The binder covers a patch of competence protein ComEA, from Pseudomonadota, that centres on the target's Tyr30, Ala33 and Tyr34. Beside them, the target loop from Gly35 to Ser38 offers backbone groups for hydrogen bonding. Charged target residues line the rim: Glu26, Arg29 and Glu32 along one helix, and Glu42, Asp45 and Lys47 beyond the loop.

Target sequence: MININTADAATLAAGLQGVGVARAEEIIRYREAYGVFSSPDELTDVKGIGQATLDRNRAVITLE

The binder is an 86-residue miniprotein that meets this surface mainly with its first and third helices.

Starting sequence: MSPEARRKRRIRRRVAKQMVRAMTPILEAAEGEVDDSVYGQLEGPTRVAAAELSREGLTPREISIFTAYEVRRLVDDALDAWAARQ

A model of the two together, with the target as the first chain:
Amino acid sequence: MININTADAATLAAGLQGVGVARAEEIIRYREAYGVFSSPDELTDVKGIGQATLDRNRAVITLE
Amino acid sequence: MSPEARRKRRIRRRVAKQMVRAMTPILEAAEGEVDDSVYGQLEGPTRVAAAELSREGLTPREISIFTAYEVRRLVDDALDAWAARQ
């Protein structure tokens, strides 16, 4: 399970299919600016992460 | 997420849309040249956004992080859009 509210960029990139280091860093910048994610669906608010990428990773995502 | 955190997230989303609306004309007029004069023009809309966030109870740290993120994102998007048209 990958906690998208606490994981660092290396962990996000290693654990999320279709997400490299640059995109993982964007996830972190987004959550710092907007606050922690309230659902996995909010990942699509991050530039460069679309519905397909979210759906592929849904099973490994946790918020806690 | 707490109800307060959820509320602050909704407010940030609303304010981000307001910043897009206010700043896009300024950035389009810059035509790929975002210099000190352009950043000066963005200060007014940034202060309006910050005041709204402050009235809604966000802390100065939350406001600073959010507004800086949004300004950087909008500038980057404008530069990318300009480059794509060249």
């Amino acid at each position: 399970m990958i906690n998208i509210n606490t994981a660092d960029a290396a962990t996000l990139a290693a654990g999320l299919q279709g997400v490299g280091v640059a995109r993982a860093e964007e996830i972190i910048r987004y959550r710092e600016a907007y606050g922690v994610f309230s659902s996995p669906d909010e990942l699509t608010d991050v530039k460069g992460i679309g519905q397909a990428t979210l759906d592929r990773n849904r099973a490994v995502i946790t918020l806690e | 997420m707490s109800p307060e955190a959820r509320r602050k997230r909704r407010i940030r989303r609303r304010v981000a849309k307001q910043m897009v609306r206010a700043m896009t004309p300024i950035l389009e007029a810059a035509e790929g040249e975002v210099d000190d004069s352009v950043y000066g023009q963005l200060e007014g809309p940034t202060r309006v956004a910050a005041a709204e966030l402050s009235r809604e109870g966000l802390t100065p740290r939350e406001i600073s992080i959010f507004t800086a993120y949004e300004v950087r994102r909008l500038v980057d998007d404008a530069l990318d859009a300009w480059a794509a048209r060249q």

Nothing here has been tested at the bench, and structures and outcomes alike are computed predictions. Each trial makes one or more swaps in the parent, the best design up to that point.

## Trial 1: position 9

Arg9→Leu replaces a first-helix residue that forms a salt bridge with target Glu42 and hydrogen bonds with target Tyr30 and the Gly35 backbone. The swap is expected to hurt. Leucine rests against target Tyr34 but makes none of those polar links, and the nonpolar contact probably cannot repay their loss.

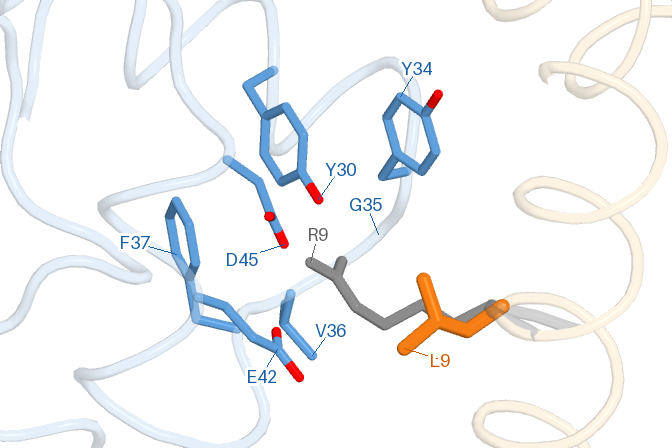
Arg9→Leu near target Tyr30, Tyr34 and Glu42, with the old side chain gray, the new one orange and target residues blue. These views use one predicted model apiece and draw its polar contacts as dashes; the description keeps to bonds found in a majority of the models.

## Trial 2: positions 1, 70 and 80

In Met1→Arg/Glu70→Gly/Asp80→Ser, the original methionine lies against target Val36 and Ser38, the glutamate hydrogen-bonds to target Tyr34, and the aspartate pairs with target Lys47. The variant is a far poorer predicted binder. No reliable bound arrangement emerges. Glycine may destabilize the third helix, but the three effects cannot be separated.

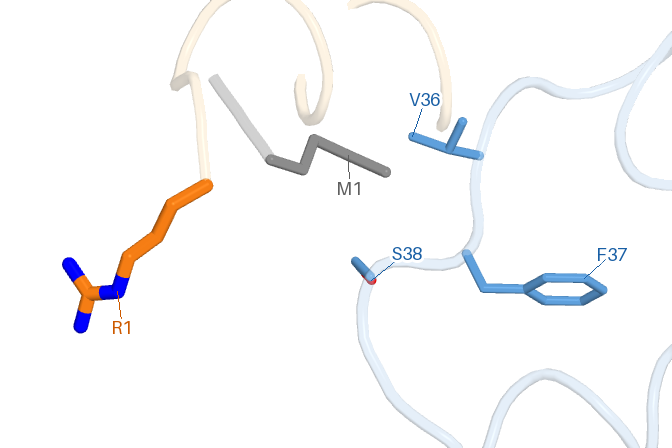
Met1→Arg, laid onto the parent's pose, beside target Val36, Phe37 and Ser38.

## Trial 3: positions 9, 13 and 69

Arg9→Tyr/Arg13→Met/Tyr69→Trp changes the partners of target Glu42 and Asp45, along with a ring that contacts target Glu26, Arg29, Tyr30, Ala33 and Tyr34. Together the swaps are predicted to diminish binding greatly, and the binder's placement becomes uncertain. Lost charge pairing and crowding by the larger ring are both plausible causes.

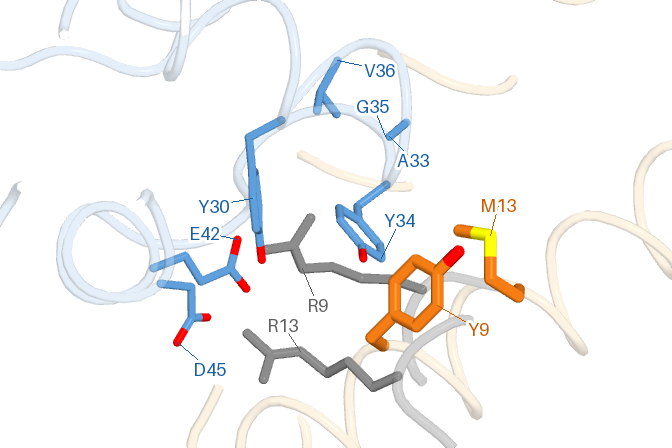
Arg9→Tyr/Arg13→Met with target Tyr34, Glu42 and Asp45.

## Trial 4: positions 12 and 47

Arg12→Lys/Arg47→Gln alters two binder arginines. Arg12 hydrogen-bonds to the backbone of target Ala33 and leans on target Tyr34, while Arg47, in the second helix, has no lasting contact. The result is expected to be a stronger binder and becomes the parent. Lys12 keeps the same interactions, and neighbours shift: Arg72 settles against target Arg29 as Arg13 leaves target Tyr34. These contacts do not clearly explain the gain or show which swap supplies it.

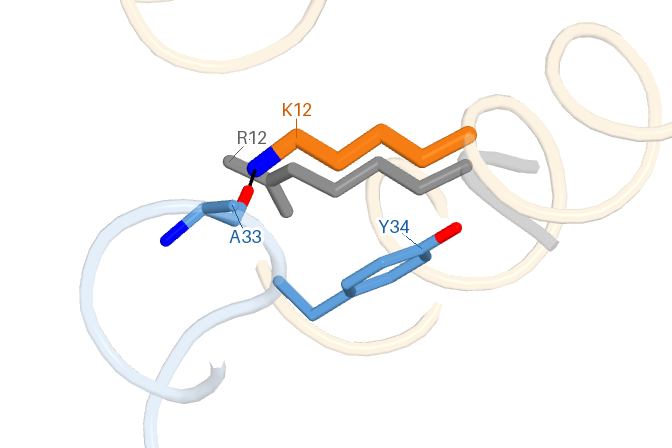
Arg12→Lys beside target Ala33 and Tyr34.

## Trial 5: positions 9, 66 and 72

The swaps are Arg9→Val/Phe66→Leu/Arg72→Tyr. In the parent, Arg9 bonds to the target's Tyr30, Glu42 and loop backbone, Phe66 covers target Ala33 and Tyr34, and Arg72 pairs with target Glu26. This combination is expected to hurt. Val9 only grazes target Tyr34, Leu66 keeps that ring but loses target Ala33, and Tyr72 hydrogen-bonds to target Glu26. Giving up the salt bridges may outweigh the new packing elsewhere.

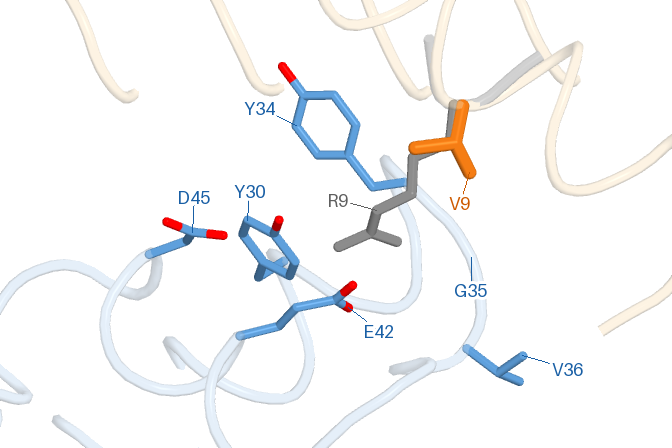
Arg9→Val near target Tyr30, Tyr34 and Glu42.

## Trial 6: positions 9, 65 and 75

Arg9→Lys/Ile65→Thr/Val75→Ala changes the arginine at target Glu42, an isoleucine against target Glu32, and a valine with no regular target contact. The variant is a better predicted binder, and all three swaps carry forward. Lys9 retains the salt bridge, the packing against target Tyr34 and a hydrogen bond to the target Val36 backbone. Arg13 now also reaches target Glu42. Improved charge pairing could be responsible, although this trial isolates no single swap.

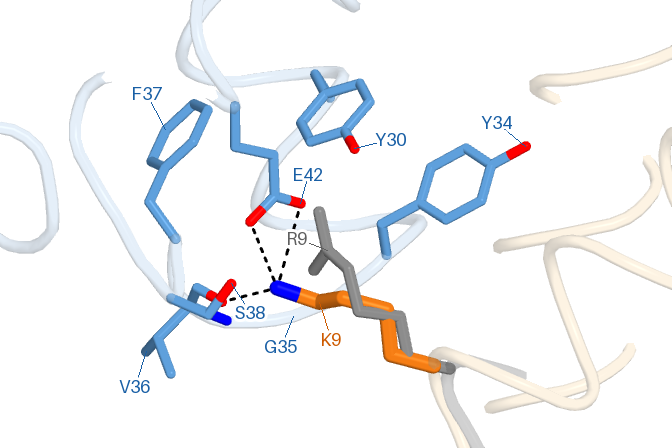
Arg9→Lys among target Tyr34, Val36 and Glu42.

## Trial 7: positions 69, 70 and 73

Tyr69→Glu/Glu70→His/Arg73→Lys acts on the middle of the third helix. Tyr69 spans the target helix from Glu26 to Tyr34, Glu70 hydrogen-bonds to target Tyr34, and Arg73 brushes the same ring. This design is expected to be a much weaker binder, and it finds no dependable position on the target. Replacing a central aromatic ring with a carboxylate is a likely contributor, since burying a charge is costly.

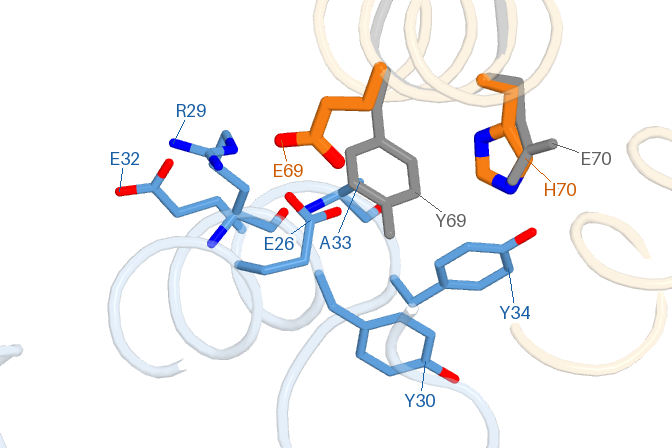
Tyr69→Glu/Glu70→His, laid onto the parent's pose, with target Glu26, Arg29, Tyr30 and Tyr34.

## Trial 8: position 65

Thr65→Gln lengthens a side chain that skims target Glu32 and Ala33. The swap is predicted to diminish binding. Glutamine makes the same faint contacts, so they leave the loss unexplained.

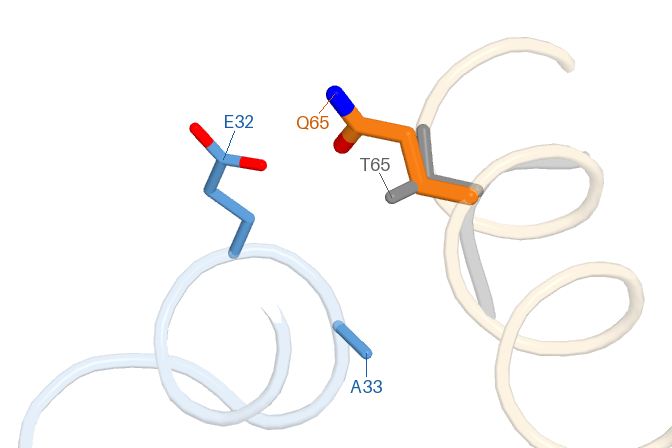
Thr65→Gln beside target Glu32 and Ala33.

## Trial 9: positions 9, 13 and 76

Lys9→Arg/Arg13→Lys/Asp76→Glu preserves every charge. In the parent, Lys9 pairs with target Glu42, Arg13 bridges target Glu42 and Asp45, and Asp76 just reaches target Lys47. The variant is a poorer predicted binder. Arg9 keeps its salt bridge, but Lys13 pairs with only Asp45 of the two target acids, and Glu76 approaches target Glu26. Reduced pairing and like-charge repulsion may both contribute, because the reach of a side chain decides which charges it meets.

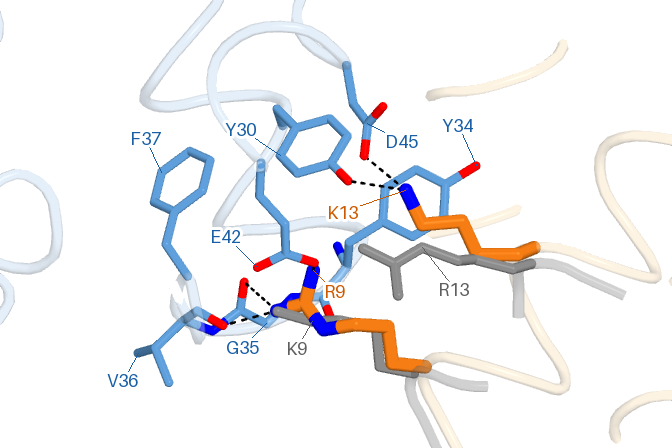
Lys9→Arg/Arg13→Lys with target Tyr30, Tyr34, Glu42 and Asp45.

## Trial 10: position 16

Ala16→Glu puts an acid where alanine lightly touches target Tyr34. Predicted binding is essentially unchanged, and the parent stays. Glutamate makes equally little contact, which suggests that it stays mostly in solvent.

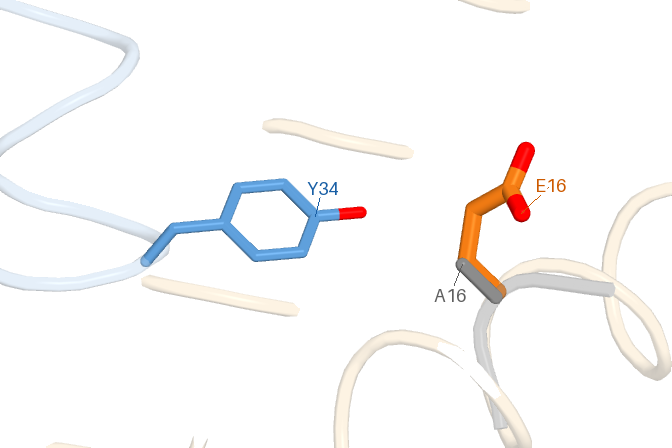
Ala16→Glu beside target Tyr34.

## Trial 11: positions 9 and 12

Lys9→Arg/Lys12→Leu replaces the lysine paired with target Glu42 and the lysine bonded to the backbone of target Ala33. The pair is expected to hurt badly. Leu12 still lies against target Tyr34 but cannot donate the hydrogen bond, while Arg9 adds bonds to target Tyr30 and the Gly35 backbone. The missing bond may matter, though the arginine could also be responsible.

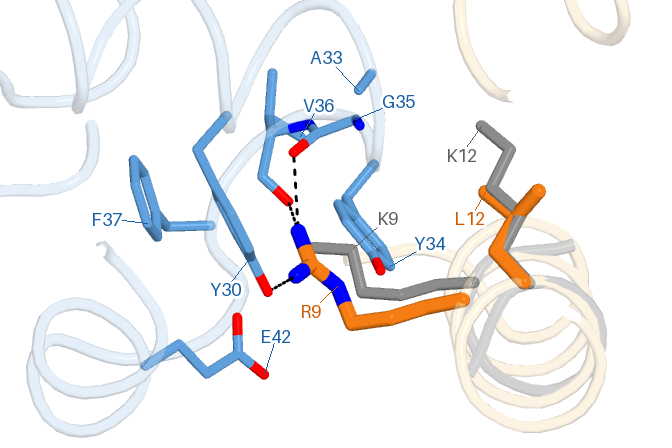
Lys9→Arg/Lys12→Leu near target Ala33, Tyr34 and Glu42.

## Trial 12: positions 9, 64 and 78

Of the residues changed in Lys9→Arg/Ser64→Glu/Ala78→Phe, only Lys9 consistently meets the target, at Tyr34, Val36 and Glu42. A far poorer predicted binder results. Arg9 gains hydrogen bonds but no longer rests on target Tyr34, and Arg13 loses its bridge to target Glu42. Glu64 and Phe78 remain off the interface, so any effect of theirs is probably indirect.

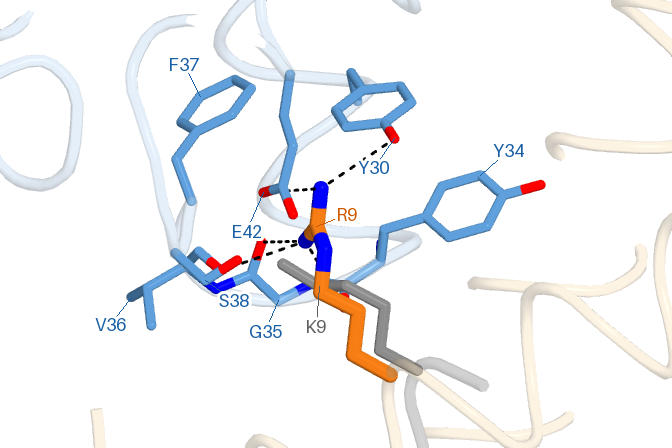
Lys9→Arg with target Tyr30, Tyr34, Val36 and Glu42.

## Trial 13: positions 9, 70 and 80

Lys9→Trp/Glu70→Leu/Asp80→Ala places nonpolar side chains where charged ones bond to target Glu42, Tyr34 and Lys47, respectively. The swaps are predicted to diminish binding sharply, and the modelled complex is too uncertain for its contacts to be read. Removing salt bridges from both helices at once is a plausible cause, as is the bulk of tryptophan.

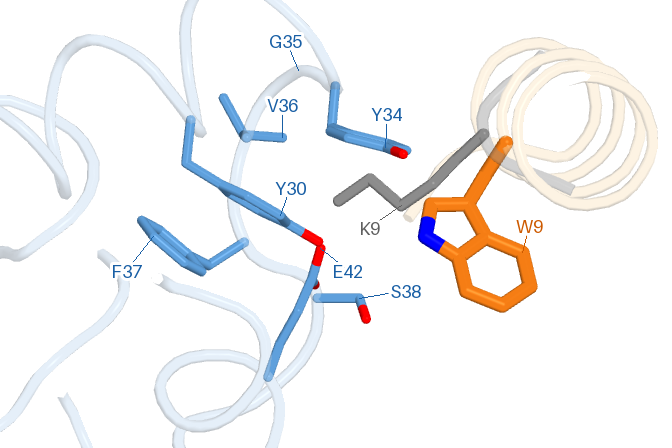
Lys9→Trp with target Tyr34, Val36 and Glu42.

## Trial 14: positions 16, 66 and 72

Ala16→Ile/Phe66→Met/Arg72→Met changes an alanine at the edge of target Tyr34, the ring over target Ala33 and Tyr34, and the partner of target Glu26. The design is expected to be a far weaker binder. It has no well-defined docking position. As in trial 5, the Phe66 ring and the Arg72 charge disappear together, so either may matter, and Ile16 could add to the cost.

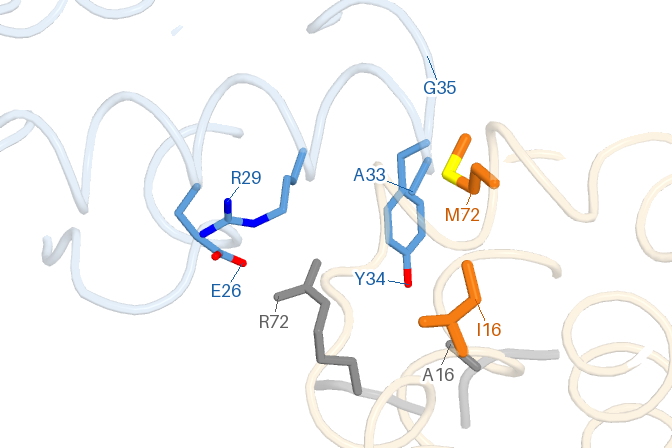
Ala16→Ile/Arg72→Met with target Glu26, Arg29 and Tyr34.

## Trial 15: position 70

Glu70→Met exchanges an acid that hydrogen-bonds to target Tyr34 for a flexible, uncharged side chain. The swap is predicted to boost binding and joins the parent. Met70 itself hardly meets that ring, but its neighbours adjust. Arg73 gains a hydrogen bond to the target Asp45 backbone, despite approaching the like charge of target Lys47, and Arg72 rests against target Arg29. Tyr69 loses its hydrogen bond to target Glu26. Removing the acid may free Arg73 to reach the target, or avoid the cost of partly burying a charge.

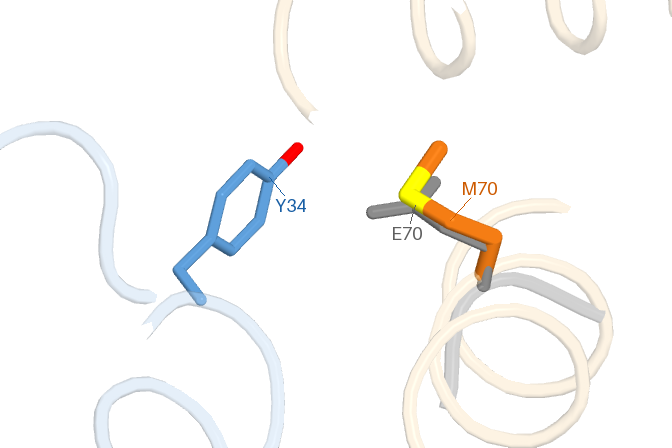
Glu70→Met beside target Tyr34.

## Trial 16: position 9

Lys9→Arg, on its own, replaces the lysine that lies on target Tyr34, bonds to the target Val36 backbone and pairs with target Glu42. It is expected to hurt greatly. Arginine keeps the salt bridge and adds hydrogen bonds to the target's Tyr30 and the backbone of Tyr34 and Gly35, but gives up the packing against the ring. That packing survives in trials 9 and 11, which also fare worse, so the contacts do not fully explain the preference for lysine. Extra hydrogen bonds need not improve predicted binding.

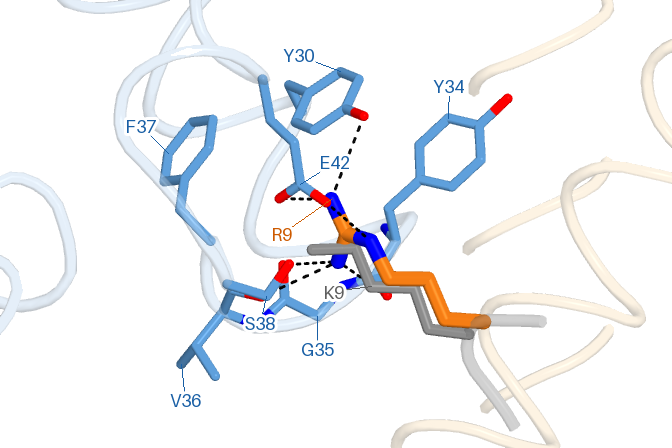
Lys9→Arg among target Tyr30, Tyr34, Gly35 and Glu42.

## Trial 17: position 73

Arg73→Lys shortens a residue that bonds to the target Asp45 backbone and lies alongside target Lys47. The variant is expected to be a weaker binder. Lys73 holds no persistent contact, which suggests that the site needs arginine's reach and broad hydrogen-bonding group.

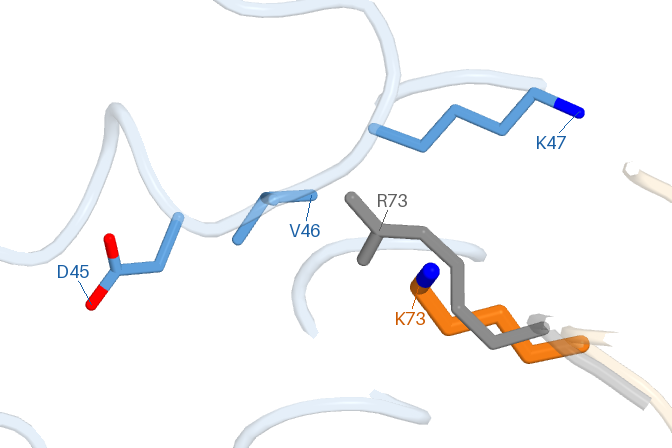
Arg73→Lys near target Asp45, Val46 and Lys47.

## Trial 18: positions 9, 51 and 65

Lys9→Arg/Ala51→Arg/Thr65→Ile alters the lysine at target Glu42, a second-helix alanine off the interface, and the threonine skimming target Glu32 and Ala33. The set is predicted to diminish binding. Arg9 again trades packing for hydrogen bonds, Arg51 finds no stable partner, and Ile65 remains peripheral. Given trial 16, Arg9 is the likeliest cause.

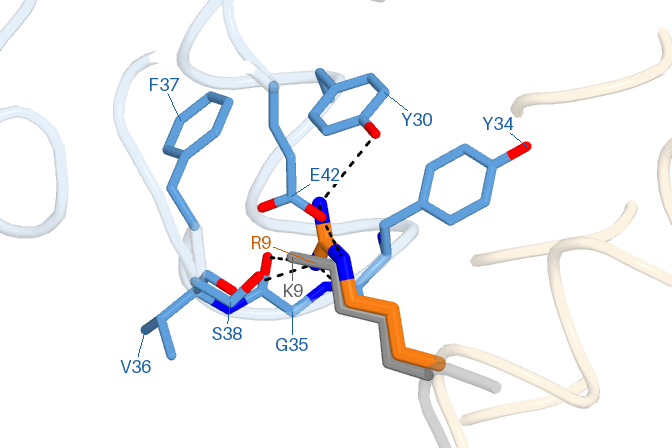
Lys9→Arg beside target Tyr30, Tyr34, Val36 and Glu42.

## The resulting design

The best design is the one from trial 15, a far better predicted binder than the start, with a confidently modelled interface. It carries Arg9→Lys/Arg12→Lys/Arg47→Gln/Ile65→Thr/Glu70→Met/Val75→Ala.

Final sequence: MSPEARRKKRIKRRVAKQMVRAMTPILEAAEGEVDDSVYGQLEGPTQVAAAELSREGLTPREISTFTAYMVRRLADDALDAWAARQ

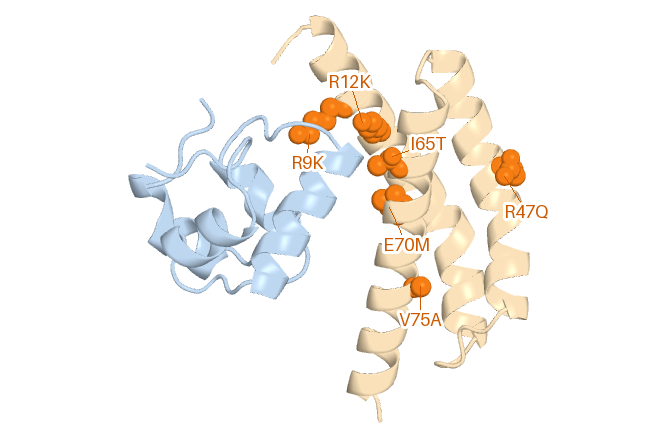
The whole final complex, with the target pale blue, the binder pale orange and side chains that differ from the start as orange spheres.

The predictions favor an aromatic centre ringed by well-placed charges. Binder Phe66 and Tyr69 cover the target helix around Ala33 and Tyr34. Every variant replacing either ring fares worse, although neither is changed alone.

On the first helix, they favor positive side chains: lysine at 9 for target Glu42 and the Val36 backbone, lysine at 12 for the target Ala33 backbone, and arginine at 13 for target Glu42 and Asp45. The evidence is firmest at position 9, where single swaps place lysine above arginine and arginine above leucine.

On the third helix, single swaps favor methionine over glutamate at 70, arginine over lysine at 73, and threonine over glutamine at 65. Binder Arg72 pairs with target Glu26, Asp77 and Asp80 pair with target Lys47, and at the chain's start Met1 lies on the target loop, though the individual worth of these contacts is untested.

The changes to avoid, according to these predictions, are nonpolar residues or arginine at position 9, loss of the central rings, and removal of several salt bridges at once. Lysine and arginine should not be treated as interchangeable, since this surface appears to select for a side chain's length and shape as well as its charge.